User: The target is a bacterial BrnT family toxin.

Target sequence: MALRFEWDEAKAAFNLAKHGVDFVEAQTVFGDSQSITIFDEHHSDEEDRFIDIGLSLFGRLLVVVYTERDDHIRIISCRPALLSEQAAYERHDT

Starting antibody Fv: VH: EVQLVQSGAEVKKPGSSVKVSCKASGGSFSRRAISWVRQAPGQGLEWMGGILLLVDFLNYAQKFQGRVTITADESTSTAYMELSSLRSEDTAVYYCARQGPISSGNLDSWGQGTLVTVSS VL: NFMLTQPHSVSESPGKTVTISCTRSSGSIDSYSLYWYQQRPGSAPTTVIYRGDKRPSGVPDRFSGSIDSSSNSASLTISGLKTEDEADYYCQSHDSSNGAMVFGGGTKLTVL

The two are predicted to dock like this:
Amino acid sequence: MALRFEWDEAKAAFNLAKHGVDFVEAQTVFGDSQSITIFDEHHSDEEDRFIDIGLSLFGRLLVVVYTERDDHIRIISCRPALLSEQAAYERHDT
Amino acid sequence: EVQLVQSGAEVKKPGSSVKVSCKASGGSFSRRAISWVRQAPGQGLEWMGGILLLVDFLNYAQKFQGRVTITADESTSTAYMELSSLRSEDTAVYYCARQGPISSGNLDSWGQGTLVTVSS
Amino acid sequence: NFMLTQPHSVSESPGKTVTISCTRSSGSIDSYSLYWYQQRPGSAPTTVIYRGDKRPSGVPDRFSGSIDSSSNSASLTISGLKTEDEADYYCQSHDSSNGAMVFGGGTKLTVL
């Protein structure tokens, strides 16, 4: 049973240009059972926003910002993880 | 422990197709990526493509784009790789391999390999 | 598109140390995880190093990995060589543009 994803294609193109991360790569982070999920209270006014820190299928650690809509995951943005986020991921994975 | 069991060796004529199966046992099939890697006699490893069912992800190496089809059936925990328009240079051992726990990211379980021989 | 370049072969005596290099032709070697696989004759590959310098459970600590950002290369070092270490070794990383897995050409290690 596959997870269902959606995103704004214009935002995806902007994110790729700005951060070097395709949303197709970003969605693979949801295959990382060891990812860290953080609820983003400060940006969850109308919809709950979440932040995942996890390894993509392309072998790099990403930070993915998303919302959940019914039975879809809406990807908002993604970027490579910072060194501090990498350290947090490795500590969590122990 | 995950085990990957592949279908048996095949002998094919040029221009035909081959479909190799890879049955996984143990672990969550849809949550781990399956890659196909081939090795021609005396040669190195060559990635062909991969699939991750959980997120409907499918990717092919550019060299094989248009000739390779990778599918998977969650109900039988089986992945398939089909290579069409076979040539003698497609003679190789074809491996399926599963990506390990994401924290490692490596190909941590490999099938036994399937020898495909293409000869006239 | 990029290549991972390895020496074709290396040899060394039992008990000694060998280092196998893996140089990335374009893109930073630091941007993507780097892996090392061992393949003995007639067998499927197995992982000896993941994510640059980490060992899977069961891999002896005489296997070590390192990354040299200035030369854009990785190294697999095997100390205290044993005859059982005789195998082909492959490095592997990912292409930034399309996510493809890319293997190095492989290195045949002979233990004499």

All structures and binding effects here are computed predictions, not experimental measurements.

Numbering each chain sequentially, with H: and L: for the antibody chains and no prefix for the target, what does S to P at position H:104 do?

Reply: Predicted affinity is essentially unchanged, so the starting design remains the parent. In CDR-H3, serine has no steady contact, while proline rests against D32 and L55 without evident benefit.

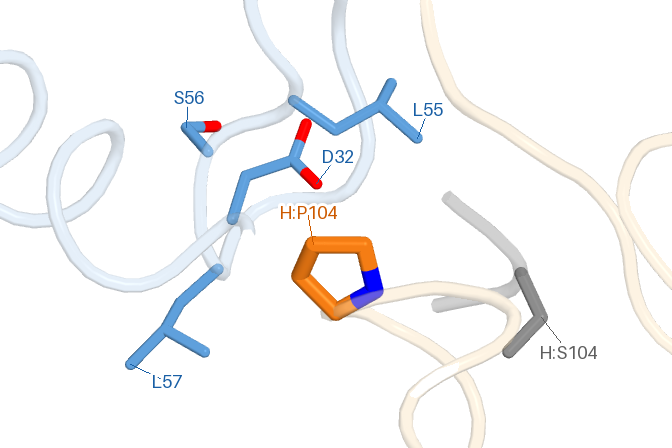
S to P at position H:104, with the old side chain gray, the new orange, and target residues including D32 and L55 blue. Each close-up shows one of several predicted models, with close polar atoms joined by dashes; the text goes by what most predictions agree on, which may be fewer bonds.

User: And V to Y at position H:55?

Reply: Binding is predicted to stay similar, and valine is kept. Both residues pack against F5, Q27 and T28 from CDR-H2. Tyrosine trades a hydrogen bond with Q27 for one to the G31 backbone. Elsewhere, gains such as H:S103 meeting Q34 may offset losses such as H:L54 packing against L3.

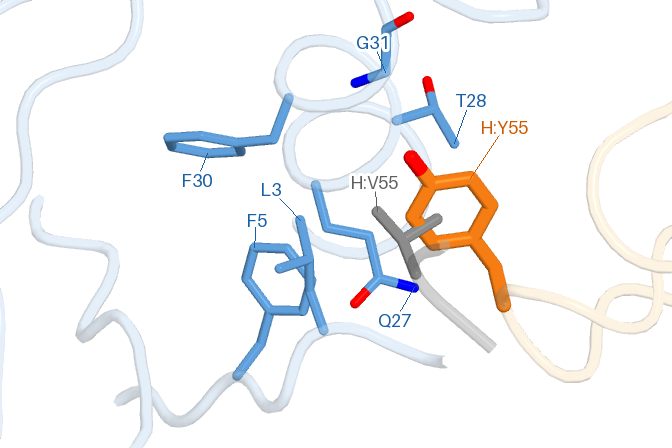
V to Y at position H:55, beside F5, Q27, T28 and G31.

User: What about A to V at position H:33, L to V at H:53 and N to W at L:98?

Reply: Predicted affinity decreases sharply, so the parent stays. Originally H:A33 packs against L57, while H:L53 grazes A2 and L:N98 grazes F58. The variant cannot be placed reliably, and no single change can be blamed.

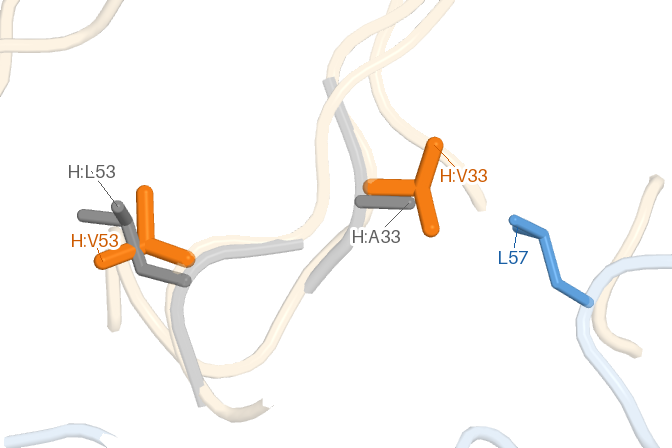
A to V at position H:33 and L to V at H:53, with L57.

User: A to S at position H:33, alone?

Reply: Little effect on affinity is expected, and alanine stays. Serine preserves this CDR-H1 contact with L57, suggesting that either small side chain fits.

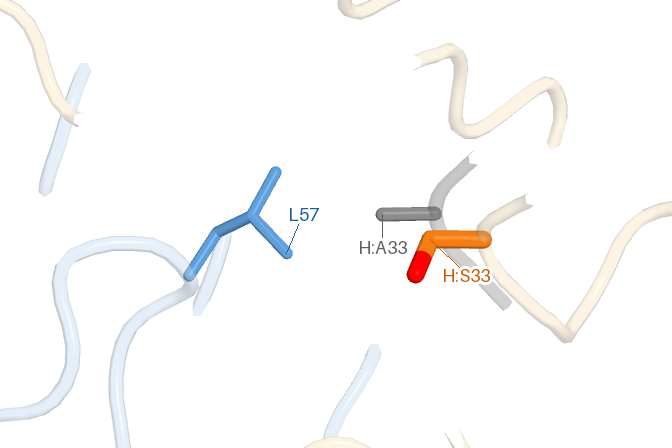
A to S at position H:33, beside L57.

User: How does H to M at position L:94 fare?

Reply: It is predicted to impair binding and is dropped. The CDR-L3 histidine lies against F58 and hydrogen-bonds to the backbone of L57 and F58. Methionine's side chain cannot donate such bonds, a plausible cause, though the variant's pose is uncertain.

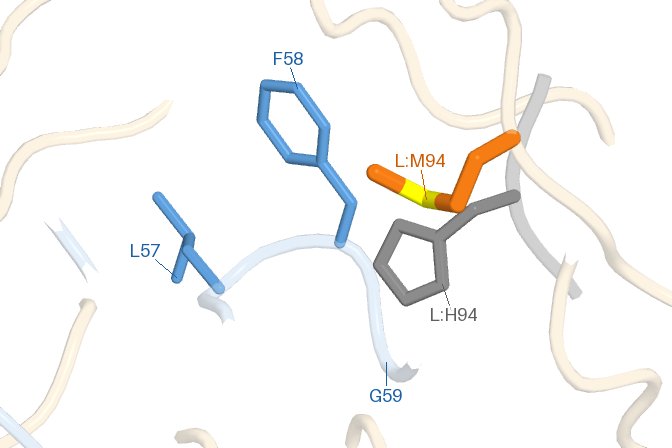
H to M at position L:94, with L57, F58 and G59.

User: Suppose we combine V to L at position H:55, Y to L at L:32 and N to L at L:98?

Reply: Together they are expected to reduce affinity, so none is kept. In the parent, H:V55 sits against F5, Q27 and T28, L:Y32 meets F58 and R60, and L:N98 brushes F58. Without a dependable pose, the leucines' effects remain unexplained.

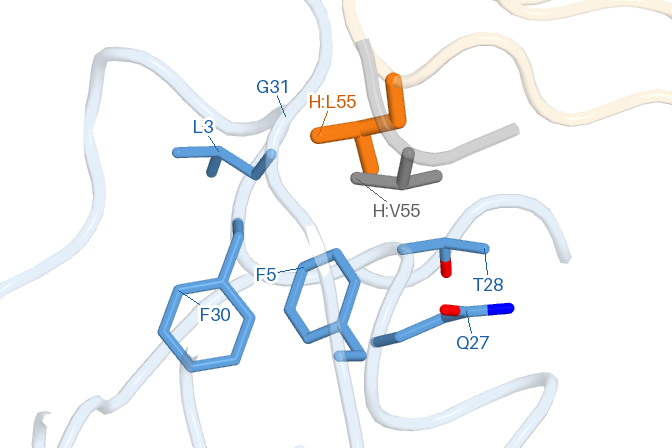
V to L at position H:55, near F5, Q27 and T28.

User: And S to I at position H:103?

Reply: Predicted affinity decreases, and serine stays. It only skims D32 and Y89. A branched hydrophobic group may suit these partly polar surroundings poorly, but isoleucine's contacts cannot be assigned confidently.

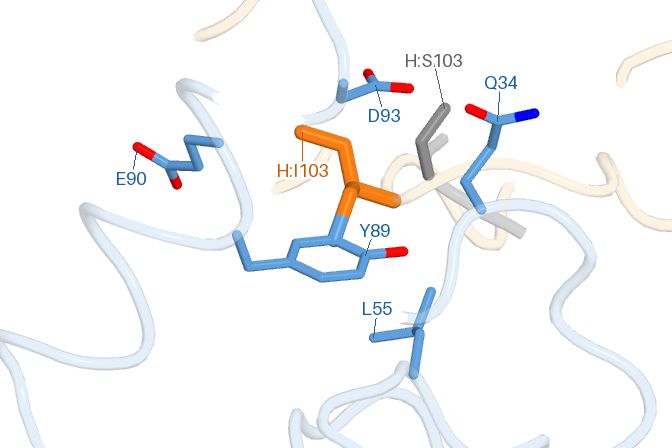
S to I at position H:103, with Q34, Y89 and D93.

User: What does P to D at position H:101 do?

Reply: It is expected to enhance affinity, and this variant becomes the parent. Proline has no steady contact and aspartate only grazes S33 and Q34, so contacts explain little. Removing proline's backbone constraint might let CDR-H3 settle differently.

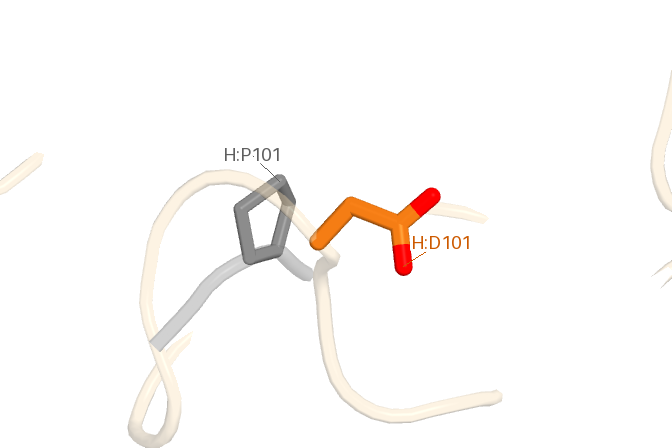
P to D at position H:101, with no target residue close enough to draw.

User: How about G to V at position L:99?

Reply: This change is predicted to impair binding and is discarded. Glycine lightly touches F58, whereas valine packs against D22 and F58, and the pose shifts. Contacts form elsewhere, including H:V55 with F30, but H:L52 loses its packing with L57, H:L54 its packing with L3, and L:H94 its hydrogen bond to L57. Added bulk may push the antibody out of position.

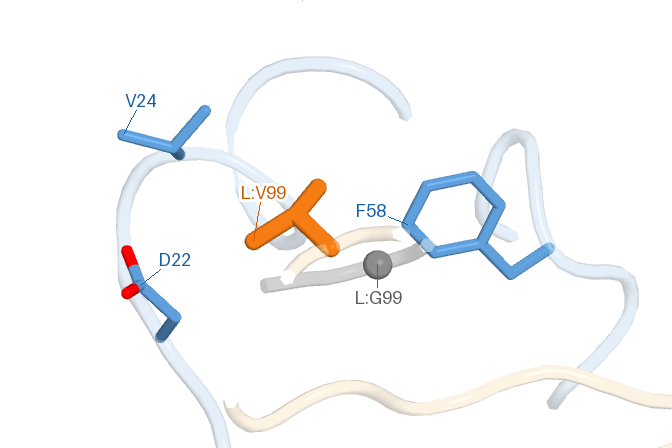
G to V at position L:99, with D22, V24 and F58.

User: And S to F at position L:33?

Reply: Predicted affinity increases greatly, making this the parent. Serine in CDR-L1 hydrogen-bonds to G59. Phenylalanine keeps the bond between the backbones and adds packing against L55, G59, R60, L61 and Q86. Its ring probably covers a partly hydrophobic patch that serine is too small to fill.

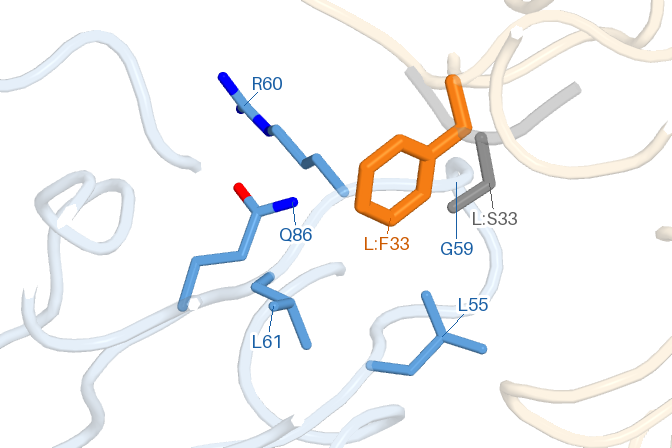
S to F at position L:33, among L55, G59, R60, L61 and Q86.

User: What happens with D to K at position H:101?

Reply: Lysine is expected to reduce affinity, so aspartate stays. In the current parent, aspartate brushes Q34 and L55, while lysine brushes only Q34. Charge or length may matter, but such faint contacts do not establish why.

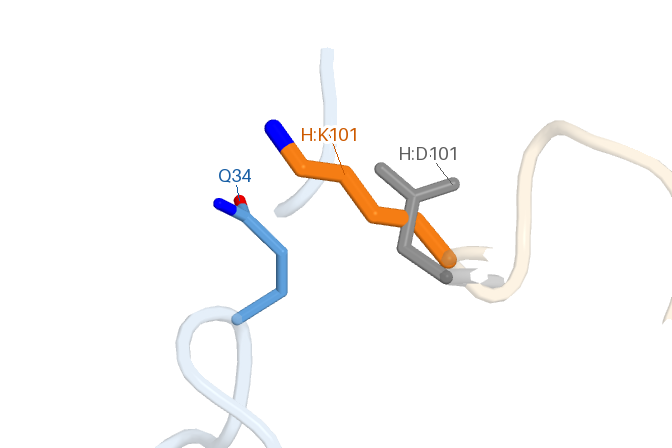
D to K at position H:101, near Q34.

User: What about V to I at position H:55, D to Y at H:56 and Q to W at H:99?

Reply: Predicted affinity decreases, and the parent stands. Isoleucine adds L3 to valine's packing partners but loses the hydrogen bond to Q27. Tyrosine presses against A2, which aspartate only grazes, and tryptophan reaches L55 as well as glutamine's partner L57. The extra packing brings no net gain, and the responsible change is unclear.

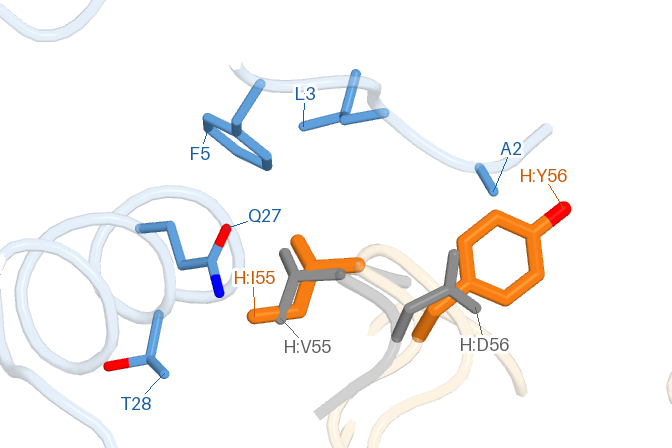
V to I at position H:55 and D to Y at H:56, with A2, L3 and Q27.

User: And L to N at position H:52, F to V at H:57 and S to Q at L:31?

Reply: The combination is predicted to impair binding and is set aside. Asparagine still meets L57, and L:31 still skims R60. Valine keeps T28 and L57 but loses phenylalanine's reach to V24 and F58. Although H:V55 gains F30, poorer hydrophobic coverage by CDR-H2 is a possible cause; no change is isolated.

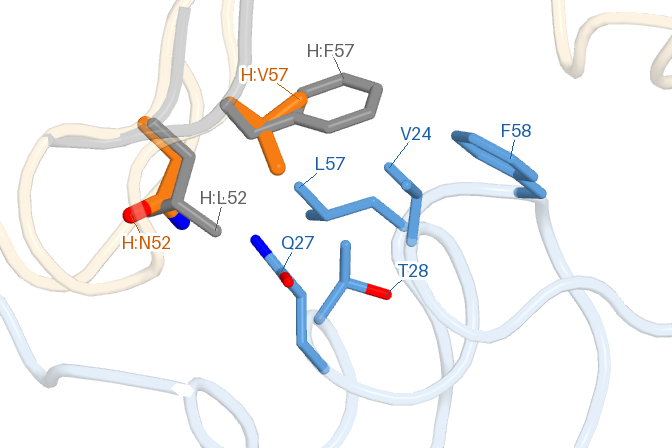
F to V at position H:57 and L to N at H:52, with V24, T28, L57 and F58.

User: How do D to E at position H:56, S to Y at L:31 and G to L at L:99 fare?

Reply: They are expected to reduce affinity substantially, and none carries forward. Glutamate contacts A2 more closely, tyrosine only brushes R60 as serine does, and leucine packs against V24, E25 and F58. Meanwhile, packing is lost between H:L52 and L57, H:V55 and Q27, and L:Y32 and F58. This echoes valine at L:99, suggesting crowding, though the other changes may contribute.

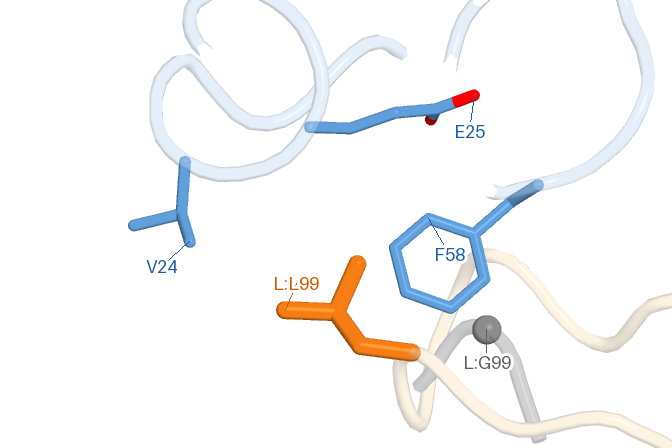
G to L at position L:99, beside V24, E25 and F58.

User: What about I to Y at position H:34, Y to T at L:32 and F to Y at L:33?

Reply: This variant is predicted to improve binding and becomes the parent. L:Y33 retains packing with L55, L61 and Q86 and the backbone bond to G59, adding hydrogen bonds to Q86 and E90, presumably through its hydroxyl. L:T32 meets G59 instead of F58 and R60. L:S96 picks up R60, while L:H94 gains G59 but loses its hydrogen bond to F58. Neither residue at H:34 makes steady contact. The new polar bonds may help, but the credit belongs to the set.

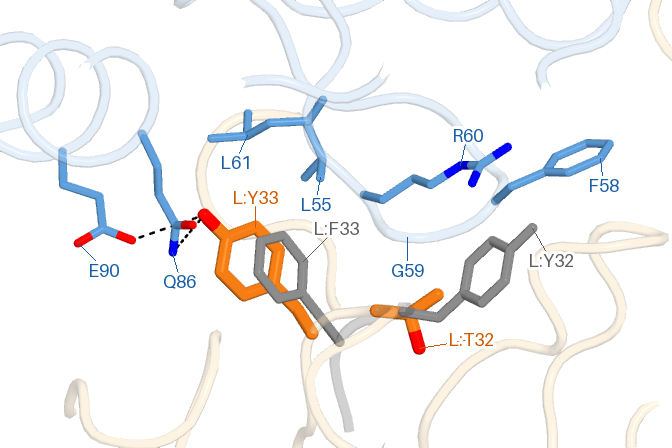
F to Y at position L:33 and Y to T at L:32, with G59, L61, Q86 and E90.

User: Which design is best overall?

Reply: That last variant, with predicted affinity far above the start. It carries H:Y34, H:D101, L:T32 and L:Y33.

Final sequence: VH: EVQLVQSGAEVKKPGSSVKVSCKASGGSFSRRAYSWVRQAPGQGLEWMGGILLLVDFLNYAQKFQGRVTITADESTSTAYMELSSLRSEDTAVYYCARQGDISSGNLDSWGQGTLVTVSS VL: NFMLTQPHSVSESPGKTVTISCTRSSGSIDSTYLYWYQQRPGSAPTTVIYRGDKRPSGVPDRFSGSIDSSSNSASLTISGLKTEDEADYYCQSHDSSNGAMVFGGGTKLTVL

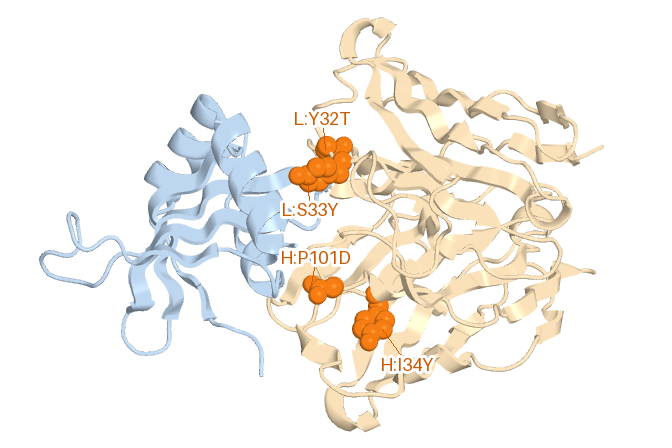
The final complex, with the target pale blue, the binder pale orange and changed side chains as orange spheres.

User: What does this target want from a binder?

Reply: The predictions favor an aromatic residue at L:33, covering L55 and L61 while its backbone bonds to G59; tyrosine also bonds to Q86 and E90. Around the target's L57 and F58, they favor small H:33, hydrophobic H:L52 and H:F57, and histidine at L:94. H:L54 pairs with the L3 backbone, and H:V55 covers F5, Q27 and T28. Positive L:R51 and L:K54 form modelled salt bridges with D93 and E90, respectively. Aspartate is preferred at H:101, where it finally hydrogen-bonds to S33 despite the like charge of nearby D32.

The predictions argue against enlarging L:G99, or placing isoleucine at H:103, lysine at H:101 or methionine at L:94. Extra packing alone is no reason to expect higher affinity, especially when it displaces existing contacts.